# Mutating a minibinder against LSEI_1046

Target, UPF0735 ACT domain-containing protein LSEI_1046: MKQFYIVDSSMLPEVVGKVIAARALLQNGEVKQVSEAVKQVGISRGTYYKYKDYVFLRDPEMASRKAVISLMLHHDRGILSEVLTTMSQVQASIVTINQNIPIHNWASVVMSFDISALQGTLDDLVTKLGDIRGVSDVHLVSVE

Starting binder, 63 residues: SVTFRYAPMSKKERKKQKKQEKKLKKKAKKDENARYAYDFMLTLKEHFGGSDKQKFNFEEFLQ

Structure prediction before any mutation:
């Protein structure tokens, strides 16, 4: 397993910043090929491949882990409140909630949330949500 | 669909959202789907409210 340190960029060789800049050009779609990226930042392809898996820019957004859960709610205000309370109890920080108009008294809901501080497992959370009266069809849609 | 976002809002965005909330409240007296959306909004405000730093934002409301 690789071991990584967090180091201020001023203490690092200039090549580290150039490799990171080249990766950013590729990731942002500003260039489509490594040859273009490395030419633009002034390093060789060999240098890029030597370093690309060993040097990274720490991005607070990329350090955050997110999950998406879908579920069905009976259209009773107390049920949504209980879902939100359950999420808070396990420190799942809700980012978005999308809820459709109810069909036959049930509404589909999709939630995205930050799991960086999650207490317990996502499976535990799914089970807890499914145990709430008036909640059904709880599915973990994705984890990033 | 109704999308709730947890983010700071500008003065302009908050003013626009308050107007939308008042319109929704009035509509909720006459329309069952509007009442559901209004109750959804109130539930989210109660859960996430109580902090001056935390404001929520609706992106889309009743289609």
């Amino acid at each position: 397993m690789k071991q990584f340190y967090i180091v201020d960029s001023s203490m690092l060789p200039e090549v580290v910043g150039k490799v990171i800049a080249a990766r950013a050009l590729l990731q942002n779609g500003e260039v489509k090929q490594v040859s273009e990226a490395v030419k633009q930042v002034g390093i060789s392809r060999g240098t890029y491949y030597k370093y690309k898996d060993y040097v990274f820019l720490r991005d607070p957004e990329m350090a955050s882990r997110k999950a998406v859960i879908s579920l069905m709610l009976h259209h009773d205000r107390g049920i949504l409140s209980e879902v939100l309370t359950t999420m808070s109890q396990v420190q799942a920080s809700i980012v978005t909630i999308n809820q459709n108009i109810p069909i036959h008294n049930w509404a589909s809901v999709v939630m995205s949330f930050d799991i960086s501080a999650l207490q317990g497992t996502l499976d535990d959370l799914v089970t807890k949500l499914g145990d709430i009266r008036g909640v059904s069809d709880v599915h973990l849609v994705s984890v990033e | 669909s109704v999308t709730f976002r947890y983010a700071p809002m500008s003065k302009k965005e908050r003013k626009k959202q308050k107007k939308q909330e008042k319109k929704l409240k009035k509509k909720a007296k006459k329309d069952e789907n509007a009442r559901y959306a209004y109750d959804f909004m109130l539930t989210l405000k109660e859960h996430f409210g109580g902090s001056d730093k935390q404001k929520f934002n609706f992106e889309e409301f009743l289609q």

The target site spans helical residues Leu80, Ser81 and Leu84, a strand from Ile94 to Gln99, and loop residues Arg77 and Asn100 to Pro102. The binder meets it with its first strand and second helix. Every structure and outcome here is computed; none is measured.

Each candidate mutates the parent sequence, the best binder so far, which is replaced only when a candidate improves on it.

## Phe40Arg

The binder's helical Phe40 rests against target Leu80, Ile97 and Gln99. Is Phe40Arg predicted to bind more strongly than the parent sequence?

Result: No, about equally. Arginine loses Ile97 but keeps the other contacts and hydrogen-bonds to Gln99. Its long stem and polar tip may together compensate for the ring.

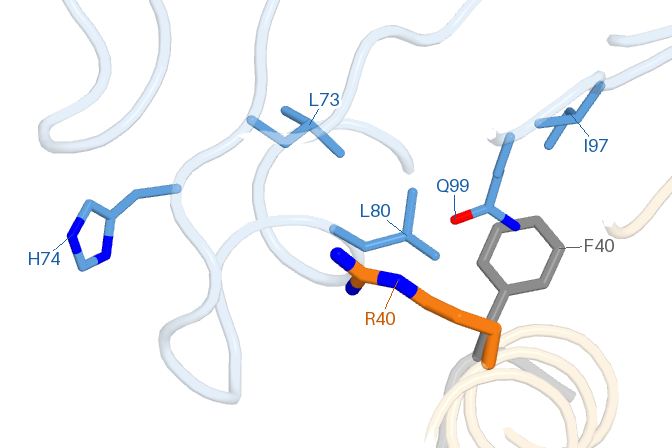
Phe40Arg near target Leu80, Ile97 and Gln99, with the old side chain gray, the new one orange and target residues blue. The close-ups each come from a single predicted structure, whose polar contacts are dashed; a bond that most other predictions lack is treated as absent in the text.

## Val2Tyr

Val2, in the binder's strand, forms a backbone hydrogen bond with target Gln99. Does Val2Tyr improve, impair or maintain predicted binding?

Result: It likely maintains it. The backbone bond persists, perhaps because both residues suit a strand.

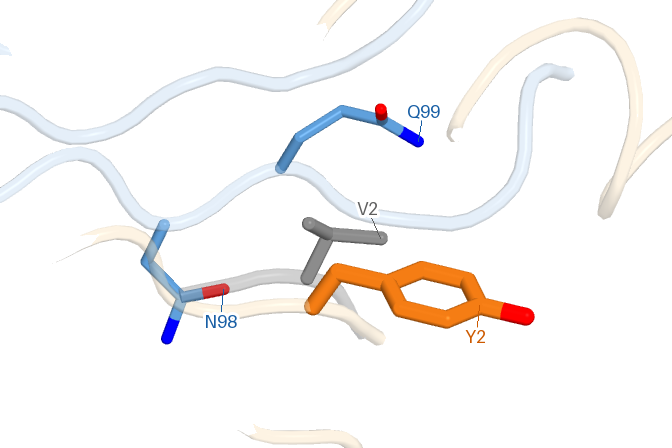
Val2Tyr beside target Asn98 and Gln99.

## Arg5Asn + His47Ile

On the binder's strand, Arg5 touches target Thr96. On its helix, His47 contacts target Leu84 and hydrogen-bonds to Ser88. Which way does Arg5Asn + His47Ile shift predicted affinity?

Result: Sharply upward, making this the parent sequence. Asn5 retains Thr96, while Ile47 lies against Ser81 and Leu84 without the Ser88 bond. Binder Phe4 and Tyr36 also gain contacts. Histidine's ring may fit poorly, but this candidate cannot separate the two mutations.

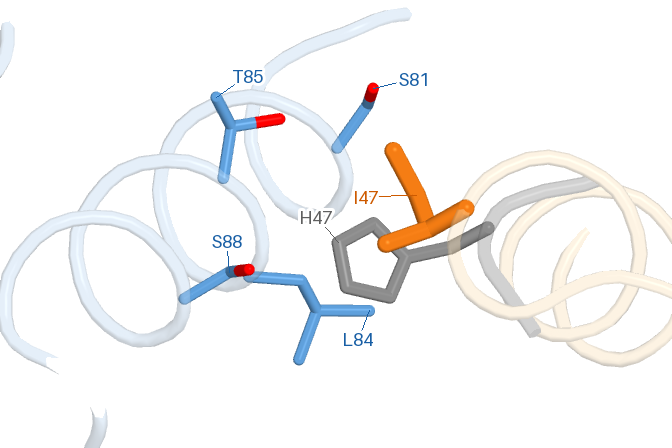
His47Ile among target Ser81, Leu84, Thr85 and Ser88.

## Thr3Arg + Phe48Ala

The binder's strand residue Thr3 touches target Asn98, and its helical Phe48 covers target Leu84 and Ile94. Is Thr3Arg + Phe48Ala expected to be a stronger binder?

Result: No, far weaker, with no reliable placement on the target. Alanine may leave a hydrophobic gap, though arginine could also be responsible.

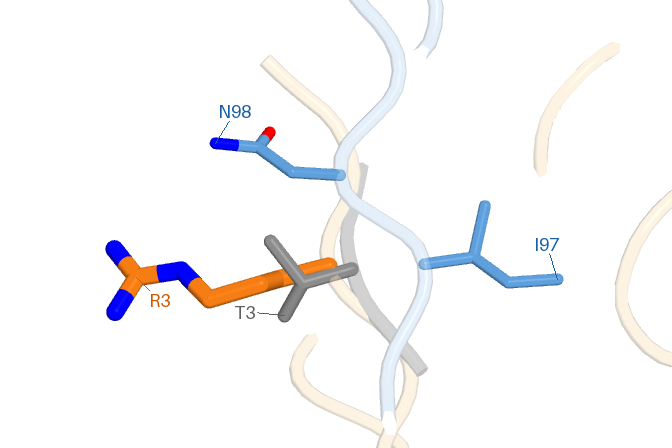
Thr3Arg beside target Ile97 and Asn98.

## Phe40Thr

Binder Phe40 spans target Leu80, Ile97 and Gln99. Estimate whether Phe40Thr improves, impairs or maintains binding.

Result: It likely impairs binding greatly. Threonine only grazes Leu80 and Gln99, and binder Leu44 trades Leu84 and Ile97 for Leu80. The position seems to need the reach of phenylalanine or arginine.

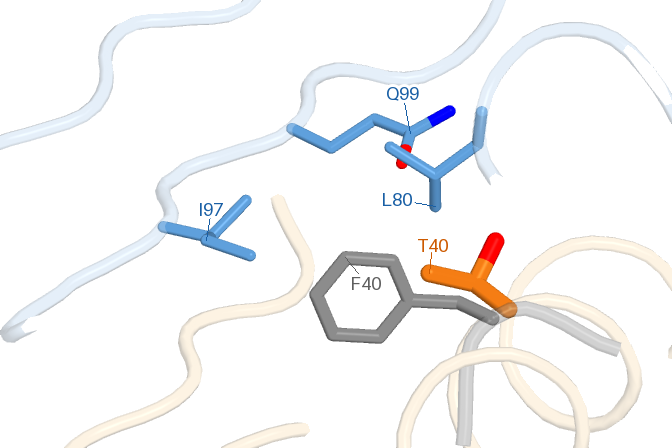
Threonine replacing Phe40 near target Leu80, Ile97 and Gln99.

## Asp39Pro

Asp39, in the binder's helix, forms a salt bridge with target Arg77. Predict the direction in which Asp39Pro shifts affinity.

Result: Predicted affinity drops steeply, and the complex cannot be modelled with confidence. Proline removes the charge and tends to disrupt helices; either could explain the loss.

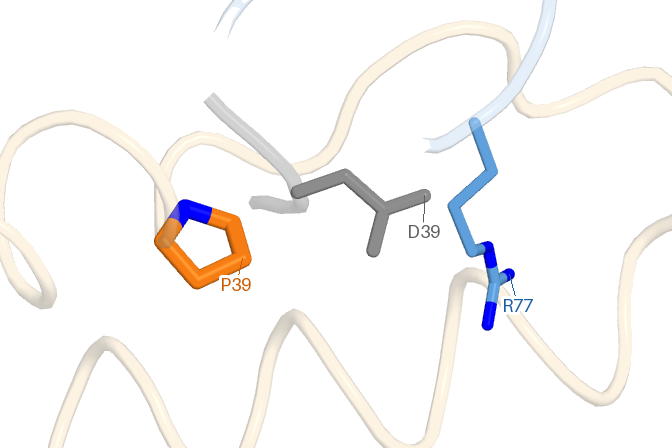
Asp39Pro, laid onto the parent sequence's pose, beside target Arg77.

## Tyr36Met

The binder's helical Tyr36 contacts target His75, Gln99, Ile101 and Pro102, and hydrogen-bonds to Gln99 and the Asn100 backbone. Is Tyr36Met predicted to bind more strongly?

Result: Yes, and it becomes the parent sequence. Methionine keeps all four packing partners without either hydrogen bond. A flexible, nonpolar chain probably settles against this loop better than a rigid ring.

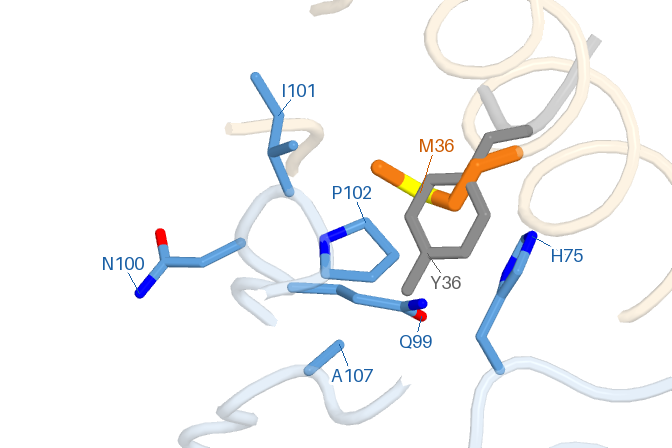
Tyr36Met among target His75, Gln99, Asn100, Ile101 and Pro102.

## Asn5Ser

Binder Asn5 sits against Thr96 on the target strand. Does Asn5Ser improve, impair or maintain modelled binding?

Result: It likely impairs it. Serine scarcely reaches Val95 and Thr96, and binder Tyr6 loses its packing against Val95. Serine may be too short to support this end of the strand pairing.

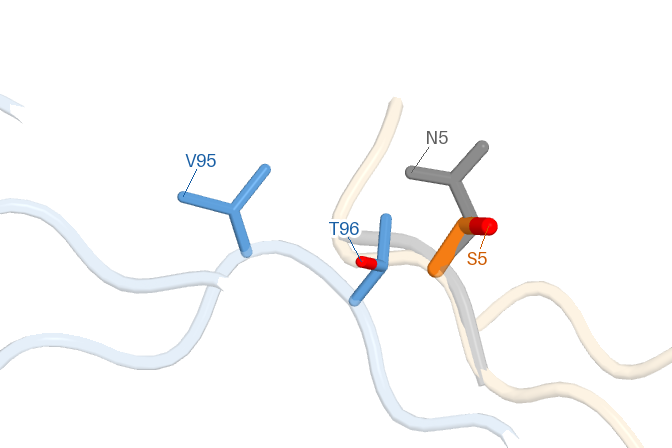
Asn5Ser opposite target Val95 and Thr96.

## Val2Ser

Binder Val2 now leans on target Gln99 as well as bonding to its backbone. Where does Val2Ser move predicted affinity?

Result: Far downward, with no dependable bound arrangement. Serine is smaller and less inclined to form strands than valine or tyrosine, so it may loosen the pairing.

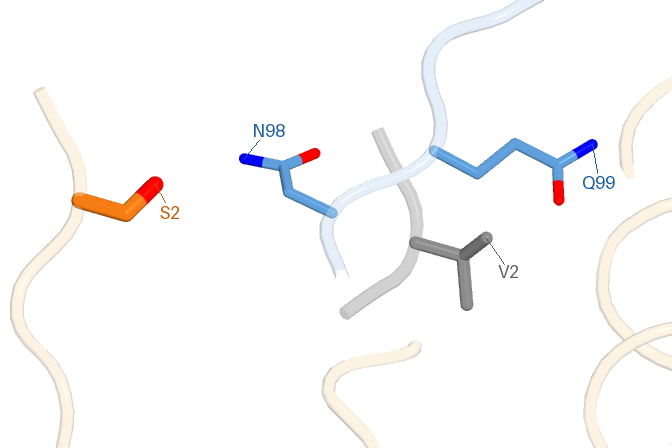
Val2Ser, laid onto the parent sequence's pose, near target Asn98 and Gln99.

## Met36Gln

Binder Met36 nestles among target His75, Gln99, Ile101 and Pro102. Is Met36Gln expected to bind more strongly than the parent sequence?

Result: No, much more weakly. Glutamine hydrogen-bonds to His75 and retains Pro102 but leaves Gln99 and Ile101. Binder Phe4, Thr43 and Leu44 also lose contacts. Since glutamine and methionine are similar in length, nonpolar character probably matters here.

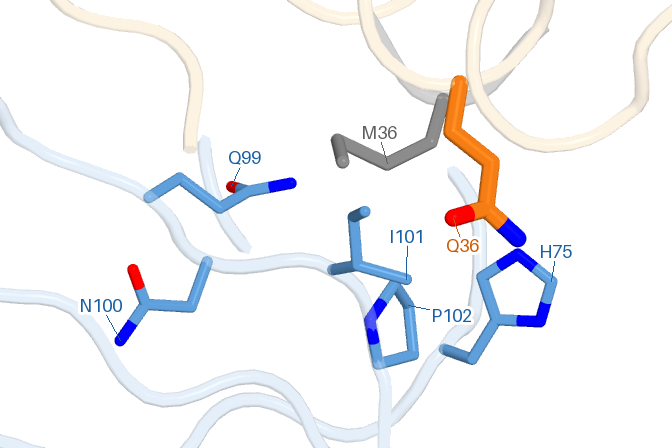
Met36Gln near target His75, Gln99, Ile101 and Pro102.

## Met36Trp

The same methionine bridges target His75 and the stretch from Gln99 to Pro102. Estimate whether Met36Trp improves, impairs or maintains binding.

Result: It likely impairs binding. Tryptophan gains Asn100 but loses His75, and binder Ser1 loses its hydrogen bond to target Asn98. Like tyrosine, it may be too bulky or rigid for a close fit.

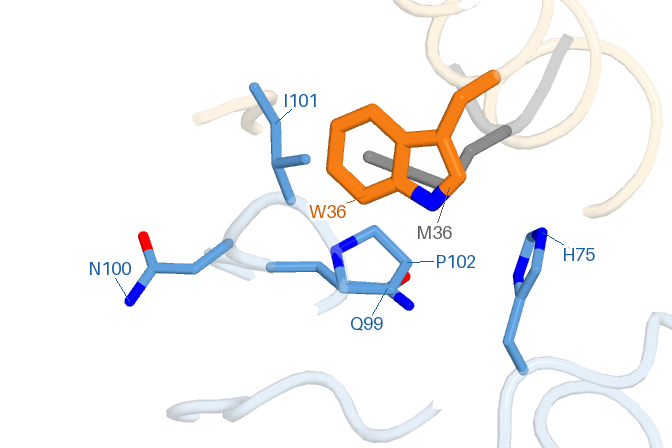
Met36Trp near target His75 and Gln99 to Pro102.

## Val2Ile + Phe61Leu

Binder Val2 pairs with and touches target Gln99, while Phe61, in a binder loop, contacts target Ile101. Predict how Val2Ile + Phe61Leu shifts affinity.

Result: Affinity likely falls a long way. Ile2 keeps only the backbone bond, and Leu61 still meets Ile101. Binder Ser1 and Met36 lose target Asn98 and Gln99, respectively. These modest changes do not clearly explain the drop, and neither mutation is tested alone.

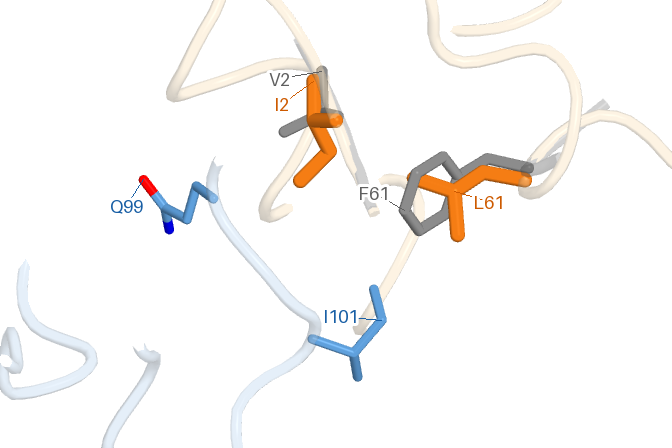
Val2Ile + Phe61Leu with target Gln99 and Ile101.

## Leu44Phe

The binder's helical Leu44 sits against target Leu84 and Ile97. Is Leu44Phe a stronger binder in the predictions?

Result: No, far weaker. Phenylalanine keeps both partners and adds Ile94, and binder Phe4 and Phe48 gain contacts, although Val2 loses its packing against Gln99. The ring may crowd the interface, but the contacts alone do not account for the loss.

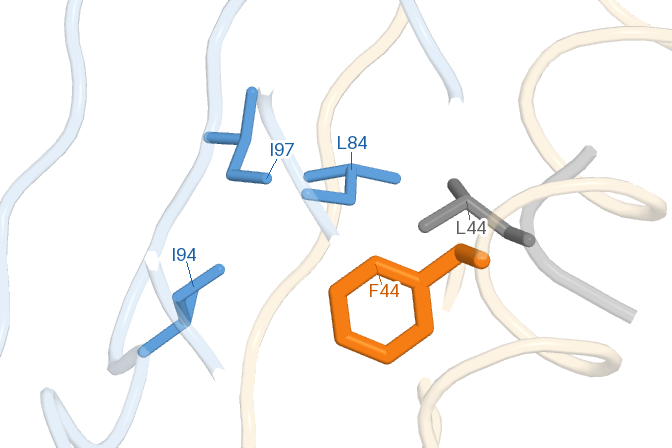
Leu44Phe among target Leu84, Ile94 and Ile97.

## Asn5Arg

Binder Asn5 touches target Thr96. Does Asn5Arg, restoring the starting residue, improve, impair or maintain predicted binding?

Result: It likely maintains it. Arginine also reaches Thr96, so length seems to matter more than charge. This suggests that His47Ile supplied most of the earlier paired gain.

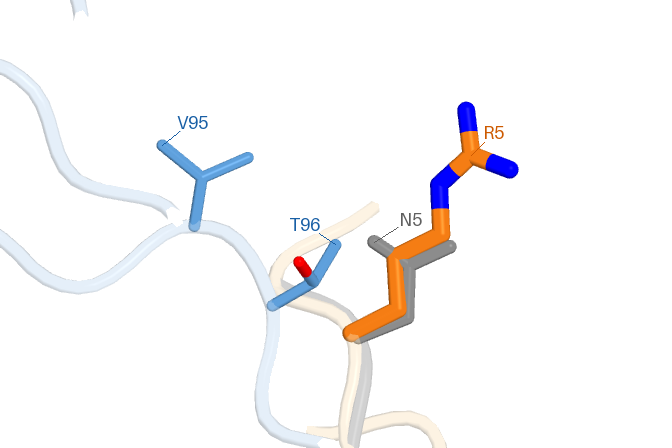
Asn5Arg opposite target Val95 and Thr96.

## Ile47Asn

Binder Ile47 lies against Ser81 and Leu84 on the target helix. In which direction is Ile47Asn expected to shift affinity?

Result: Upward, making this the parent sequence. Asparagine retains only Leu84, and binder Phe4 loses its packing against Ile97, so the contacts do not explain the gain. Asparagine and isoleucine both outperform histidine, perhaps because the position prefers a compact residue without a ring.

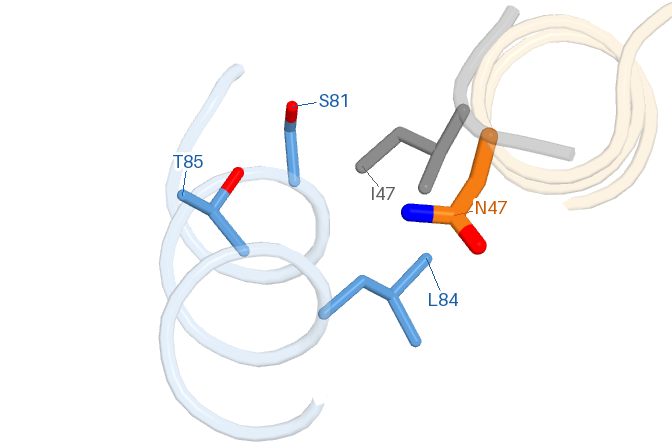
Ile47Asn near target Ser81, Leu84 and Thr85.

## Phe40Trp + Phe48Leu

In the binder's helix, Phe40 contacts target Leu80, Ile97 and Gln99, and Phe48 contacts target Ile94. Is Phe40Trp + Phe48Leu predicted to bind more strongly?

Result: No, much more weakly, despite new polar links from binder Thr43 and Glu46 to target Arg77. Trp40 loses Ile97, Leu48 keeps Ile94, and binder Met36 loses Gln99. Tryptophan may be too broad, or leucine too small; the pair leaves this unresolved.

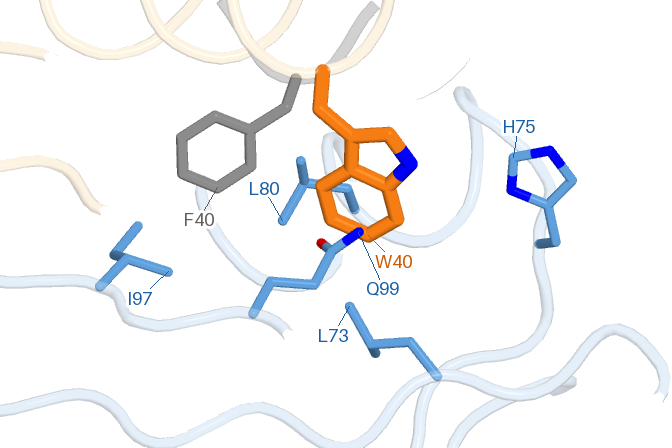
Phe40Trp near target Leu80, Ile97 and Gln99.

## What the target wants

The best design carries Arg5Asn + Tyr36Met + His47Asn, and is predicted to bind far better than the start, with a confidently modelled interface.

Final sequence: SVTFNYAPMSKKERKKQKKQEKKLKKKAKKDENARMAYDFMLTLKENFGGSDKQKFNFEEFLQ

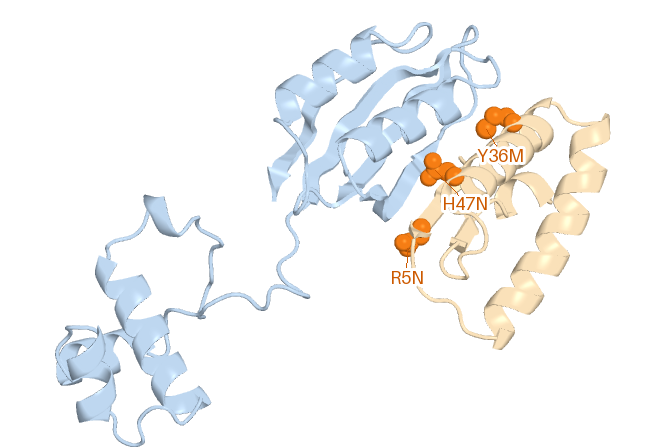
The final complex, with the target pale blue, the binder pale orange and side chains that differ from the start as orange spheres.

The predictions favor a binder strand whose residues 2, 4 and 6 form backbone bonds with target Gln99, Ile97 and Val95. Position 2 accepts valine or, in the starting background, tyrosine. Position 5 needs enough length to meet target Thr96, as asparagine and arginine have. Serine is disfavored at both.

On the binder's helix, they favor flexible, nonpolar methionine at 36 over glutamine or aromatic rings, and Asp39 rather than proline opposite target Arg77. Position 40 needs to reach target Leu80 and Gln99, which phenylalanine and arginine do and threonine hardly does. Against target Leu84, leucine beats phenylalanine at 44, and asparagine is the best residue tried at 47. Binder Thr3, Phe48 and Phe61 are safest retained, though each is mutated only in a pair.

Throughout, the predictions favor side chains that fit their space, and an added contact or hydrogen bond is no guarantee of improvement.